The surface covered by this antibody Fv was a patch of strands and connecting loops on a DUF6916 domain-containing protein from Alcanivoracaceae. It mixed nonpolar side chains with polar and charged ones. Every structure described here, and every gain, loss or lack of change, is a computational estimate and was not measured.

Target sequence: MSDLLTLAQAHAACGSTFVTRVRSTAGEVCVPLLLEQVTESPARSGYVQFALLFTAPAAQPLVQATFLLTHDTLGETPVFLVPVGQRGDLIEYEAVFSYPEPTEPAGT

Starting antibody: VH: EVQLVESGGGLVKPGGSLKLSCAASGFTFSDHLMSWVRQSPEKRLEWVAEVDQFGNNKYYPDTLTGRFTISRDNAKNTLYLEMTSLRSEDTAMYYCASLSDDIGYWGQGTLVTVSA VL: DIVMTQSPSSLAVSVGEKVTMSCRSSQSLSFDNGKINLLAWFQQKPGQSPKMLIYWSSDRVSGVPDRFTGSGSGTDFTLTISSVQAEDLAVYYCKQGRRGYTFGGGTKLEIK

Folding the sequences together gives this model.
């Protein structure tokens, strides 16, 4: 089972591309998602909160849902994507993470 | 066969309002982000609005804020553009189009003339 | 705003000749480390609406003849027609999709 993306992994991956596979009218296609920005929210006691901004080609628009994203160094991770904007041929997607601070952070 | 048919254009005085419609057929309308693009008498093309496939997210160029509203009704396969406070520089042929996909559907246009 | 500049504004050629026209953007149109360039080419024949020929700088829309070739990256892009046909009489527009949409001013192709 794929692990959720950690804040440290997100920062390391900023500026790099994730991929998801979706079904289109022409069959199955790969959609590249560029991680453009990682934004940390102010810490709430005991919680880690951050948001990721992705951009992806609008030719294959993604509905609001959880997608399995693949990354060259991080493997596969489930990400809930919400379309939040558009920049011409690119749609902006936000993914928000909120989870309890681990007492011993996973390194895997 | 794919068709996009615009209607609702016409002659209007400055400060007036118009609502344009675009009837779509021959493709799955609800799979596409849809746009309005206008072409001036000088043949300049300008994007004026886009709406996502569900009608939820709407996008406009910074220069056109507040006067134009895009919407869609997927049950009727119809795209709309509501224009208010019209000015002479809004005189153009208005096209319904899909700009961001790899097919590039365009309608035949409807003429809007804003003249005193 | 990204400014799109096309050149030349017009040209005239004979059937069978090669045509090259230029489109330049004020900012890079690169996406995914240059693997995709968010530039499209459109053809508008007299009395018709625009029609997409090329997307992502070099990918032909289905049904577009092989004589139309898009090339370039970053800020400099070219549309080439390898052997012009009479039906290619049109104005050609480029469009950036990196930040909103901006069209170039067009290149008018005339047949001698």
């Amino acid at each position: 089972m794929s692990d959720l993306l950690t804040l440290a992994q997100a920062h390391a991956a900023c500026g790099s591309t994730f991929v998801t596979r979706v079904r289109s009218t022409a069959g199955e296609v790969c959609v590249p998602l560029l991680l453009e920005q990682v934004t940390e929210s102010p810490a709430r006691s005991g919680y880690v909160q951050f948001a990721l901004l992705f951009t992806a080609p609008a030719a294959q628009p993604l509905v609001q849902a959880t997608f399995l994203l693949t990354h060259d160094t991080l493997g596969e991770t489930p990400v809930f994507l919400v379309p939040v904007g558009q920049r011409g041929d690119l749609i902006e997607y936000e993914a928000v993470f909120s989870y309890p601070e681990p007492t011993e952070p996973a390194g895997t | 066969e794919v068709q996009l048919v615009e209607s609702g254009g016409g002659l209007v005085k400055p400060g007036g309002s118009l609502k344009l419609s675009c009837a779509a057929s021959g493709f799955t309308f609800s799979d596409h982000l849809m746009s309005w693009v206008r072409q001036s008498p000088e043949k300049r093309l300008e994007w004026v609005a886009e709406v996502d496939q569900f009608g939820n997210n709407k996008y406009y160029p910074d220069t056109l804020t507040g006067r134009f509203t895009i919407s869609r009704d997927n049950a009727k396969n119809t795209l709309y553009l509501e224009m208010t406070s019209l000015r002479s520089e809004d005189t153009a042929m208005y096209y319904c189009a899909s700009l961001s996909d790899d097919i590039g559907y365009w309608g035949q246009g409807t003429l809007v003339t804003v003249s005193a | 705003d990204i400014v799109m500049t096309q050149s030349p504004s017009s040209l005239a050629v004979s059937v069978g000749e090669k045509v090259t026209m230029s489109c330049r953007s004020s900012q890079s149109l690169s996406f995914d480390n240059g693997k995709i360039n968010l530039l499209a080419w459109f053809q508008q024949k007299p009395g018709q609406s625009p029609k997409m020929l090329i997307y992502w700088s070099s990918d032909r829309v289905s049904g577009v003849p092989d004589r139309f070739t898009g090339s370039g990256s970053g800020t400099d892009f070219t549309l080439t027609i390898s052997s012009v046909q009479a039906e290619d009489l049109a104005v050609y527009y480029c469009k950036q999709g990196r930040r909103g949409y901006t069209f170039g001013g067009g290149t008018k192709l005339e047949i001698k």

The prefixes H: and L: mark the antibody's heavy and light chains, and residues without a prefix belong to the target. Numbering runs sequentially along each chain and follows no antibody scheme.

In the starting model, the light chain lay over Leu34, Pro57 and Leu90 and met the turn formed by Gly88 and Asp89. The heavy chain reached Gln86, Ile91 and the loop containing Ala59 and Pro61. Each trial was built on and compared with the reference, the best design up to that point, which at first was the starting antibody.

Trial 1 changed H:Phe54 to Met in CDR-H2, and the predicted effect was neutral. The phenylalanine had only grazed Val63, and the methionine found no lasting partner. Elsewhere, hydrogen bonds to Gln86 were lost while H:Tyr59 settled against Arg87. The ring apparently contributed little in this pose, and the reference stayed as it was.

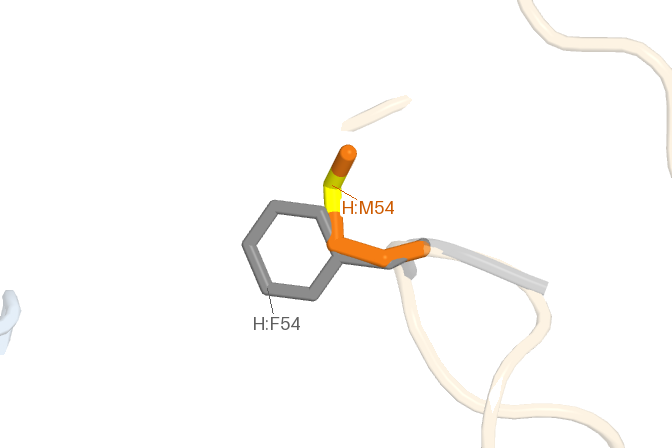
H:Phe54 to Met, with the old side chain in gray and the new one in orange; target residues, blue in these close-ups, are too distant to appear here. The close-ups each come from a single predicted structure, whose polar contacts are dashed; a bond that most other predictions lack is treated as absent in the text.

In trial 2, L:Phe31 to Leu in CDR-L1 gave a design predicted to bind much more weakly. The phenylalanine had rested against Leu34, Thr55, Pro57 and Leu90, whereas the variant could not be placed reliably on the target. Leucine is also hydrophobic, so the loss suggests that this patch needed the reach and flat face of a ring.

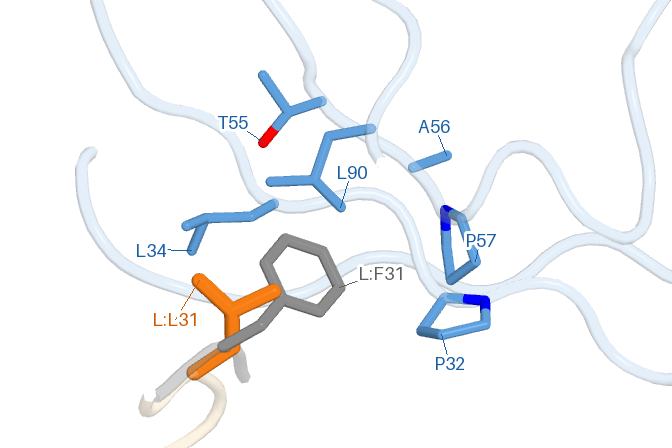
L:Phe31 to Leu, overlaid on the earlier pose, with Leu34, Thr55, Pro57 and Leu90 among the target residues shown.

Trial 3 changed L:Leu38 to Asn, also in CDR-L1, with a strongly negative predicted effect. The leucine had leaned on Leu90, and no dependable binding mode emerged without it. Asparagine is similar in size but polar, and an amide is probably a poor partner for that nonpolar side chain.

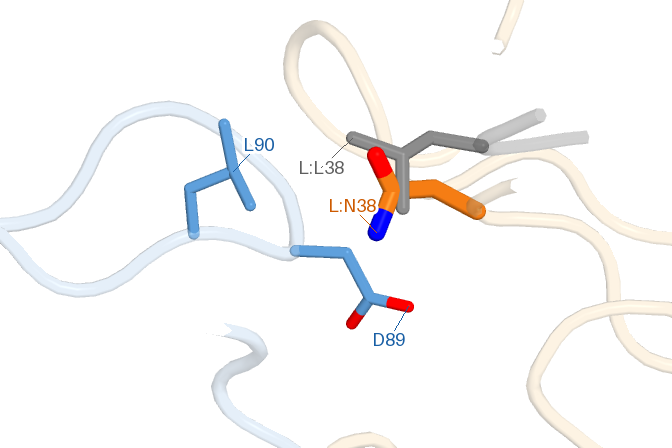
L:Leu38 to Asn beside Asp89 and Leu90.

L:Phe31 to Ser followed in trial 4, and predicted binding was far weaker. The model could not settle on a complex. A small hydroxyl side chain would presumably leave most of the surface between Leu34, Pro57 and Leu90 uncovered.

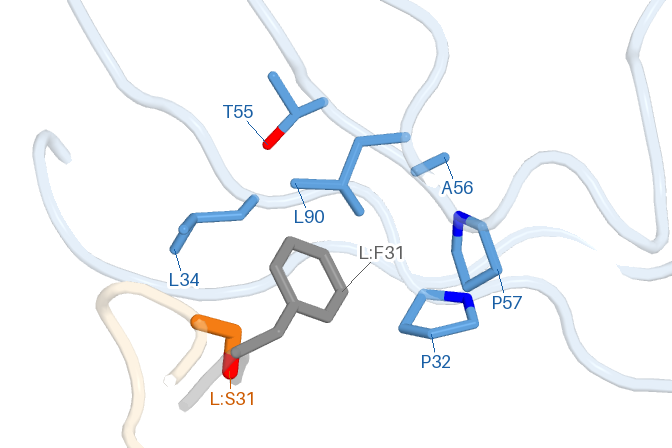
L:Phe31 to Ser, shown with Pro32, Leu34, Pro57, Leu90 and their neighbors.

Trial 5 combined L:Gly97 to Ala with L:Gly100 to Tyr in CDR-L3, and the predicted effect was strongly negative. L:Gly97 had formed a main-chain hydrogen bond with the backbone of Asp89, and L:Gly100 had brushed Arg87 and Gly88. The variant had no trustworthy pose. Glycine allows close approach and unusual backbone angles, so either new side chain might have disturbed the fit, but the trial could not say which.

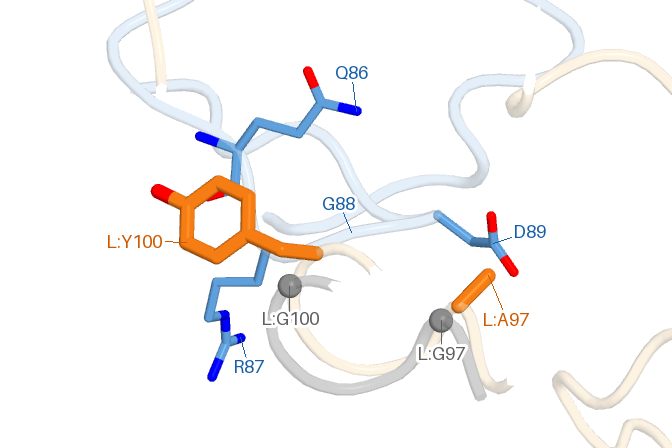
L:Gly97 to Ala and L:Gly100 to Tyr, overlaid on the earlier pose near Gln86, Arg87, Gly88 and Asp89.

With L:Phe31 to Val, in trial 6, the antibody was predicted to bind far more weakly. Its placement on the target was again uncertain. Valine is nonpolar but short, and together with leucine and serine it suggested that smaller side chains could not span the patch that phenylalanine covered.

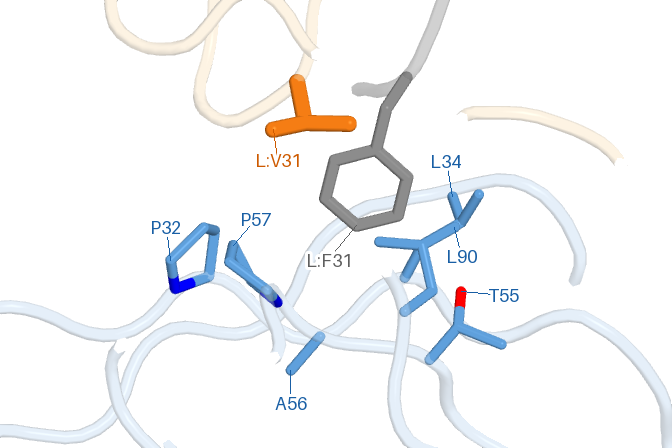
L:Phe31 to Val facing the target patch that includes Leu34, Thr55, Pro57 and Leu90.

Trial 7 paired H:Phe54 to Tyr with H:Asp101 to Ser, the latter in CDR-H3, and the design was predicted to bind more tightly. The old residues had made only glancing contact, with Val63 and Ala59 respectively, and neither replacement held a steady contact. The one new feature, L:Arg99 approaching Arg87, brought like charges together. The contacts therefore did not explain the gain, and neither mutation could be credited alone. Both were carried into the new reference.

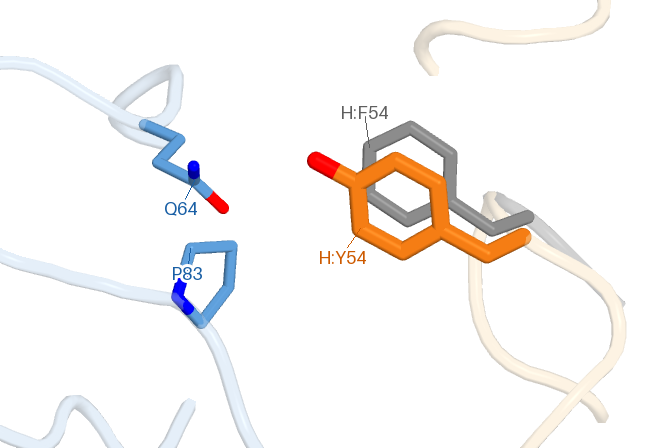
H:Phe54 to Tyr, with Gln64 and Pro83 of the target.

For L:Asp32 to Lys in CDR-L1, trial 8 returned a large negative predicted effect. The aspartate had hydrogen-bonded to Thr17 and lain against Pro32, and the lysine variant gave no credible complex. Lysine is longer, reverses the charge and cannot accept a hydrogen bond, any of which might have spoiled this edge of the interface.

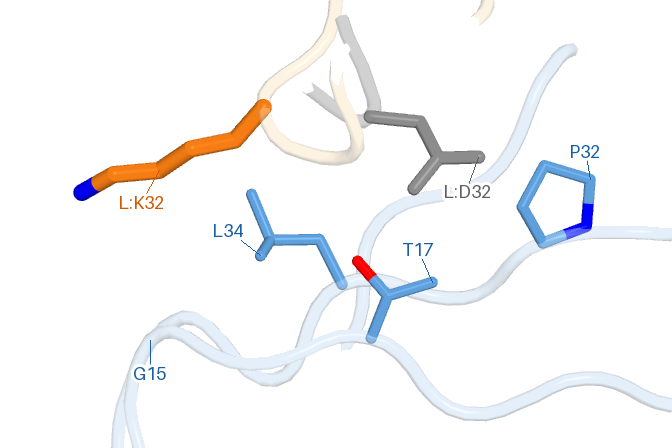
L:Asp32 to Lys, overlaid on the earlier pose near Gly15, Thr17, Pro32 and Leu34.

Trial 9 changed H:Asp102 to Asn in CDR-H3, and the predicted effect was positive. The aspartate had no regular partner, and the asparagine merely skimmed Ala59. The larger changes lay elsewhere: H:Glu50 traded its hydrogen bond with Gln86 for one with the Gly88 backbone, H:Asp52 met Gln86, and H:Leu33 met Arg87, while H:Tyr59 left Gly85 and Gln86. Removing a negative charge may have helped the heavy chain settle against this acidic protein. The mutation joined the reference.

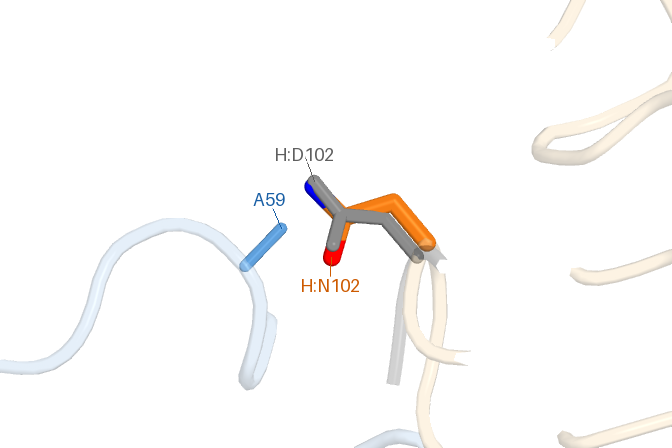
H:Asp102 to Asn next to Ala59.

H:Leu99 to Val, another CDR-H3 mutation, made trial 10 and was predicted to weaken binding greatly. Both side chains only just reached Asp89, so direct contact did not account for the loss. However, the new contacts of H:Leu33, H:Glu50 and H:Asp52 disappeared, and H:Tyr59 returned to its earlier partners. Position 99 may support the shape of the loop, a job for which a shorter, beta-branched residue could be unsuitable.

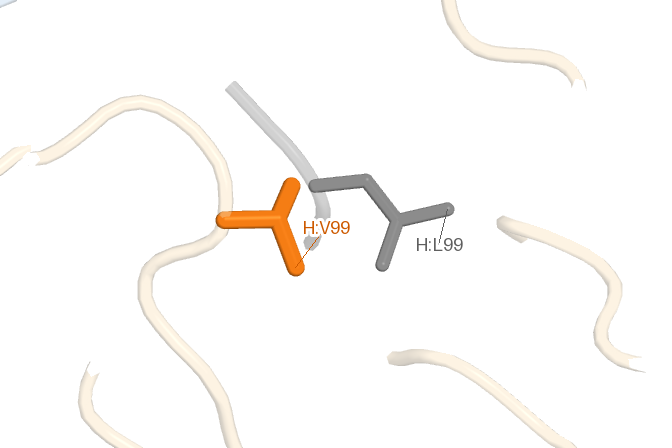
H:Leu99 to Val, with no target residue near enough to be drawn.

Trial 11 changed L:Phe31 to Tyr, and the predicted effect was sharply negative. The tyrosine kept Leu34 and Leu90 and hydrogen-bonded to Thr55, including its backbone, but lost the phenylalanine's contacts with Pro32, Ala56 and Pro57. H:Gln53 also lost a hydrogen bond to Gln86. Accommodating the hydroxyl probably displaced the ring, a reminder that new hydrogen bonds need not repay lost packing.

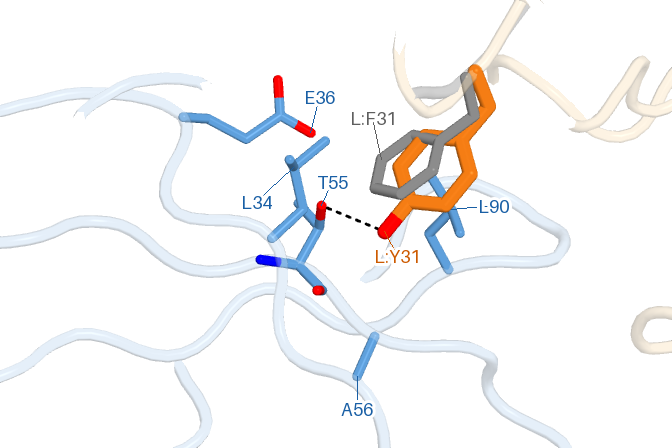
L:Phe31 to Tyr among Leu34, Glu36, Thr55, Ala56 and Leu90.

In trial 12, L:Trp56 to Met in CDR-L2 left the antibody predicted to bind much more weakly. The tryptophan had lain against Ala59, whereas methionine made only faint contact with Pro57. L:Phe31 also lost Ala56, and H:Leu33 lost Arg87. A thin, flexible chain seemed unable to replace a broad ring against this loop.

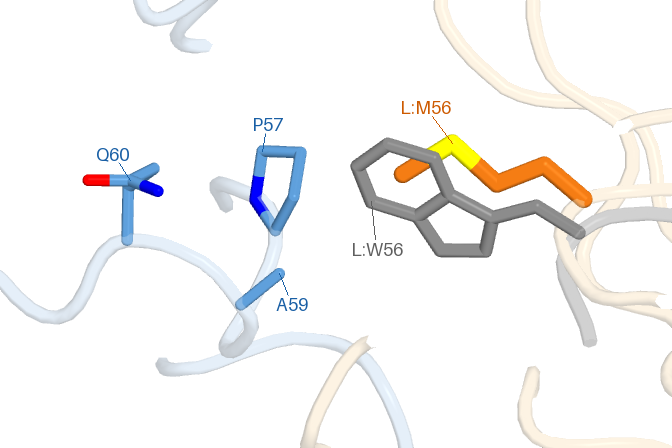
L:Trp56 to Met alongside Pro57, Ala59 and Gln60.

Trial 13 changed H:Gly55 to Arg in CDR-H2, with a positive predicted effect. Glycine had offered the target no steady contact, but arginine lay against Val84. Its neighbor H:Tyr54 now engaged Gln86 and Ile91, and H:Leu33 shifted from Arg87 to Gly88. The long side chain probably extended the interface along this strand and helped seat the whole loop. This design became the reference.

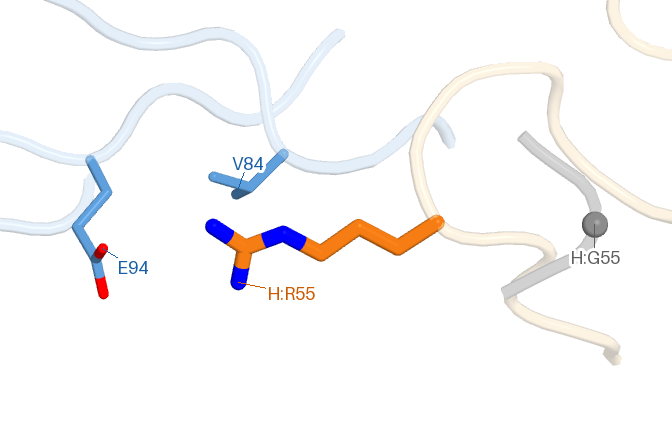
H:Gly55 to Arg, with Val84 and Glu94 of the target.

Trial 14 introduced H:Ser101 to Arg together with L:Leu38 to Ser, and the predicted effect was negative. In the reference, H:Ser101 now touched Ala59 and made a backbone hydrogen bond to Asp89, but arginine only brushed Ala58 and Pro61. L:Ser38 gained a hydrogen bond to Asp89 while giving up the leucine's packing against Asp89 and Leu90. That loss echoed trial 3, although the cost could not be divided between the mutations.

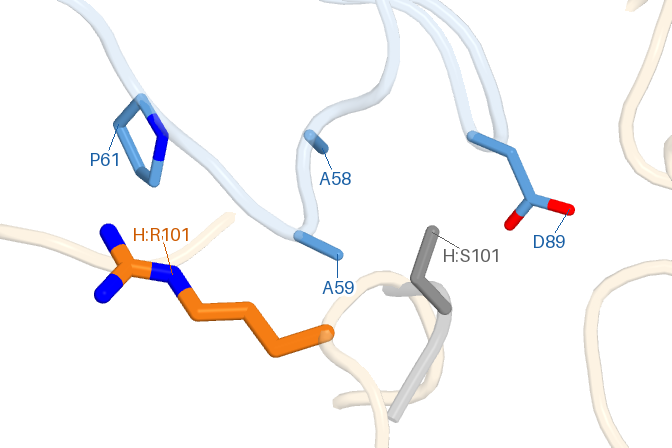
H:Ser101 to Arg near Ala58, Ala59, Pro61 and Asp89.

L:Trp56 to Arg, in trial 15, was predicted to make binding far weaker. The tryptophan had covered Pro57, Ala59 and Gln60, while the arginine ended up against Val82 in a shifted pose. The salt bridge from L:Lys95 to Asp89 was lost, as were the contacts of L:Arg98 with Leu90 and H:Ser101 with Ala59. The ring may thus have helped hold the whole antibody in register.

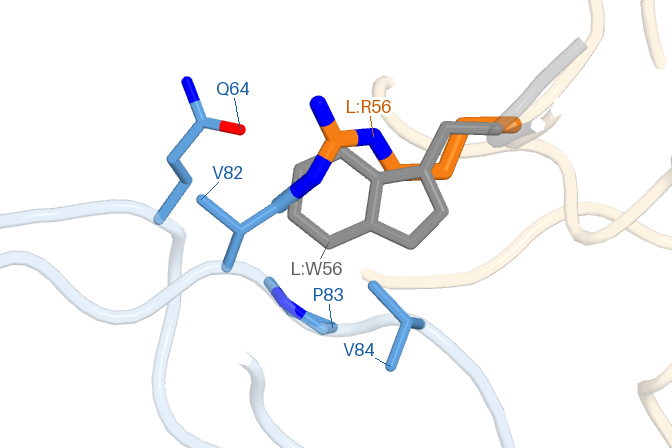
L:Trp56 to Arg, shown with Gln64, Val82, Pro83 and Val84.

Trial 16 combined H:Leu33 to Phe in CDR-H1 with L:Tyr101 to Leu in CDR-L3, and predicted binding was essentially unchanged. H:Phe33 kept Gln86 but lost Gly88. L:Leu101 still touched Gly88 but lacked the tyrosine's hydrogen bonds to that backbone and to Asp89, and H:Glu50 lost its bond to Gly88. Either these bonds were worth little or the mutations offset each other. Neither was kept.

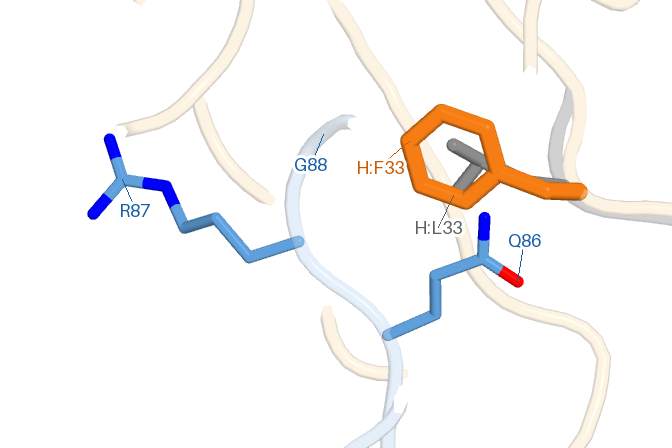
H:Leu33 to Phe beside Gln86, Arg87 and Gly88.

Trial 17 changed H:Leu99 to Phe, with a neutral predicted effect. A faint contact with Asp89 gave way to an equally faint one with Gln86. L:Tyr101 gained packing against Asp89, while H:Ser100 and H:Ser101 lost hydrogen bonds to the target. Set beside valine, this suggested that the position tolerated extra bulk better than a short, beta-branched side chain. The reference retained leucine.

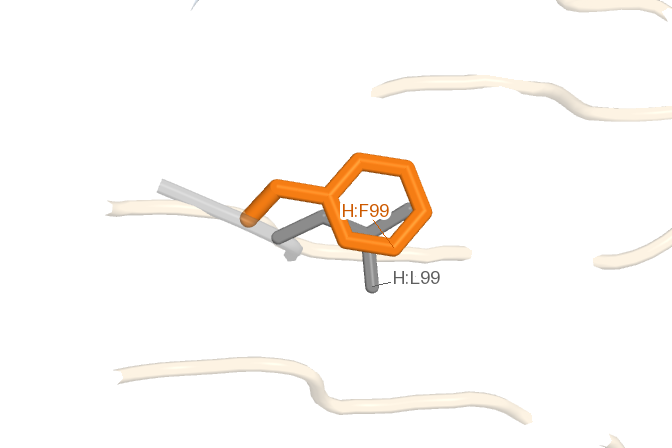
H:Leu99 to Phe, with the target too far away to appear.

In trial 18, L:Trp56 to Tyr and L:Gly100 to Leu together left predicted binding about the same. The tyrosine gave up Pro57 and Gln60 but stayed against Ala59 and hydrogen-bonded to its backbone, while L:Ile36 picked up Pro57. L:Leu100 rested on Arg87, which the glycine had hardly reached. An aromatic ring at position 56 seemed to preserve what methionine and arginine could not, though the second mutation may have compensated. The pair was not carried forward.

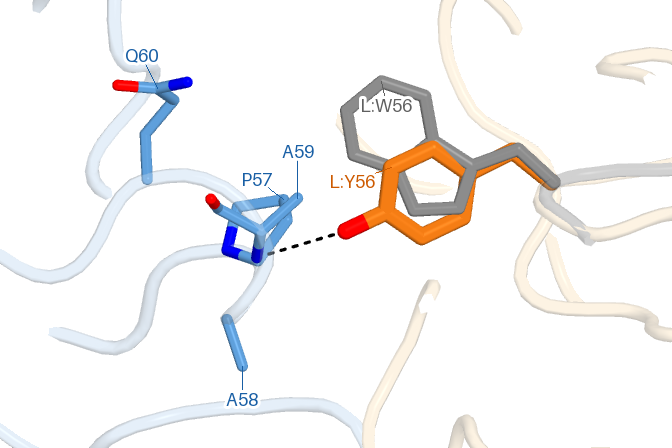
L:Trp56 to Tyr against Pro57, Ala58, Ala59 and Gln60.

The best design overall was therefore that of trial 13, carrying H:Phe54 to Tyr, H:Gly55 to Arg, H:Asp101 to Ser and H:Asp102 to Asn, with the light chain unchanged. It was predicted to bind far more tightly than the starting antibody, and its interface was modelled with confidence.

Final antibody: VH: EVQLVESGGGLVKPGGSLKLSCAASGFTFSDHLMSWVRQSPEKRLEWVAEVDQYRNNKYYPDTLTGRFTISRDNAKNTLYLEMTSLRSEDTAMYYCASLSSNIGYWGQGTLVTVSA VL: DIVMTQSPSSLAVSVGEKVTMSCRSSQSLSFDNGKINLLAWFQQKPGQSPKMLIYWSSDRVSGVPDRFTGSGSGTDFTLTISSVQAEDLAVYYCKQGRRGYTFGGGTKLEIK

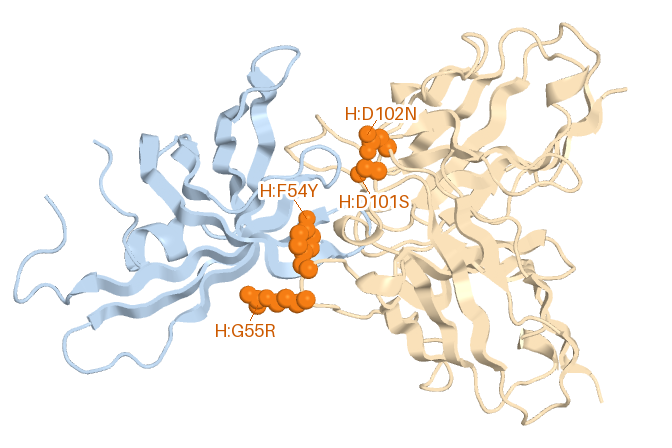
The final complex, with the target in pale blue, the antibody in pale orange and the side chains that differ from the start as orange spheres.

For this target, the predictions favored a light chain that covered the nonpolar patch around Leu34, Pro57 and Leu90, with phenylalanine at L:31 and leucine at L:38. They favored an aromatic ring at L:56 against the Ala59 loop, and aspartate over lysine at L:32. The best model held Asp89 through a salt bridge from L:Lys95 and a backbone bond from L:Gly97, though neither residue was tested alone.

On the heavy chain, the predictions favored H:Tyr54 and H:Arg55 along the strand from Pro83 to Gln86, uncharged polar residues at H:101 and H:102, and leucine or phenylalanine at H:99. They argued against valine at H:99, smaller or hydroxyl-bearing replacements at L:31, flexible nonaromatic chains at L:56, and trading snug nonpolar contact for a hydrogen bond.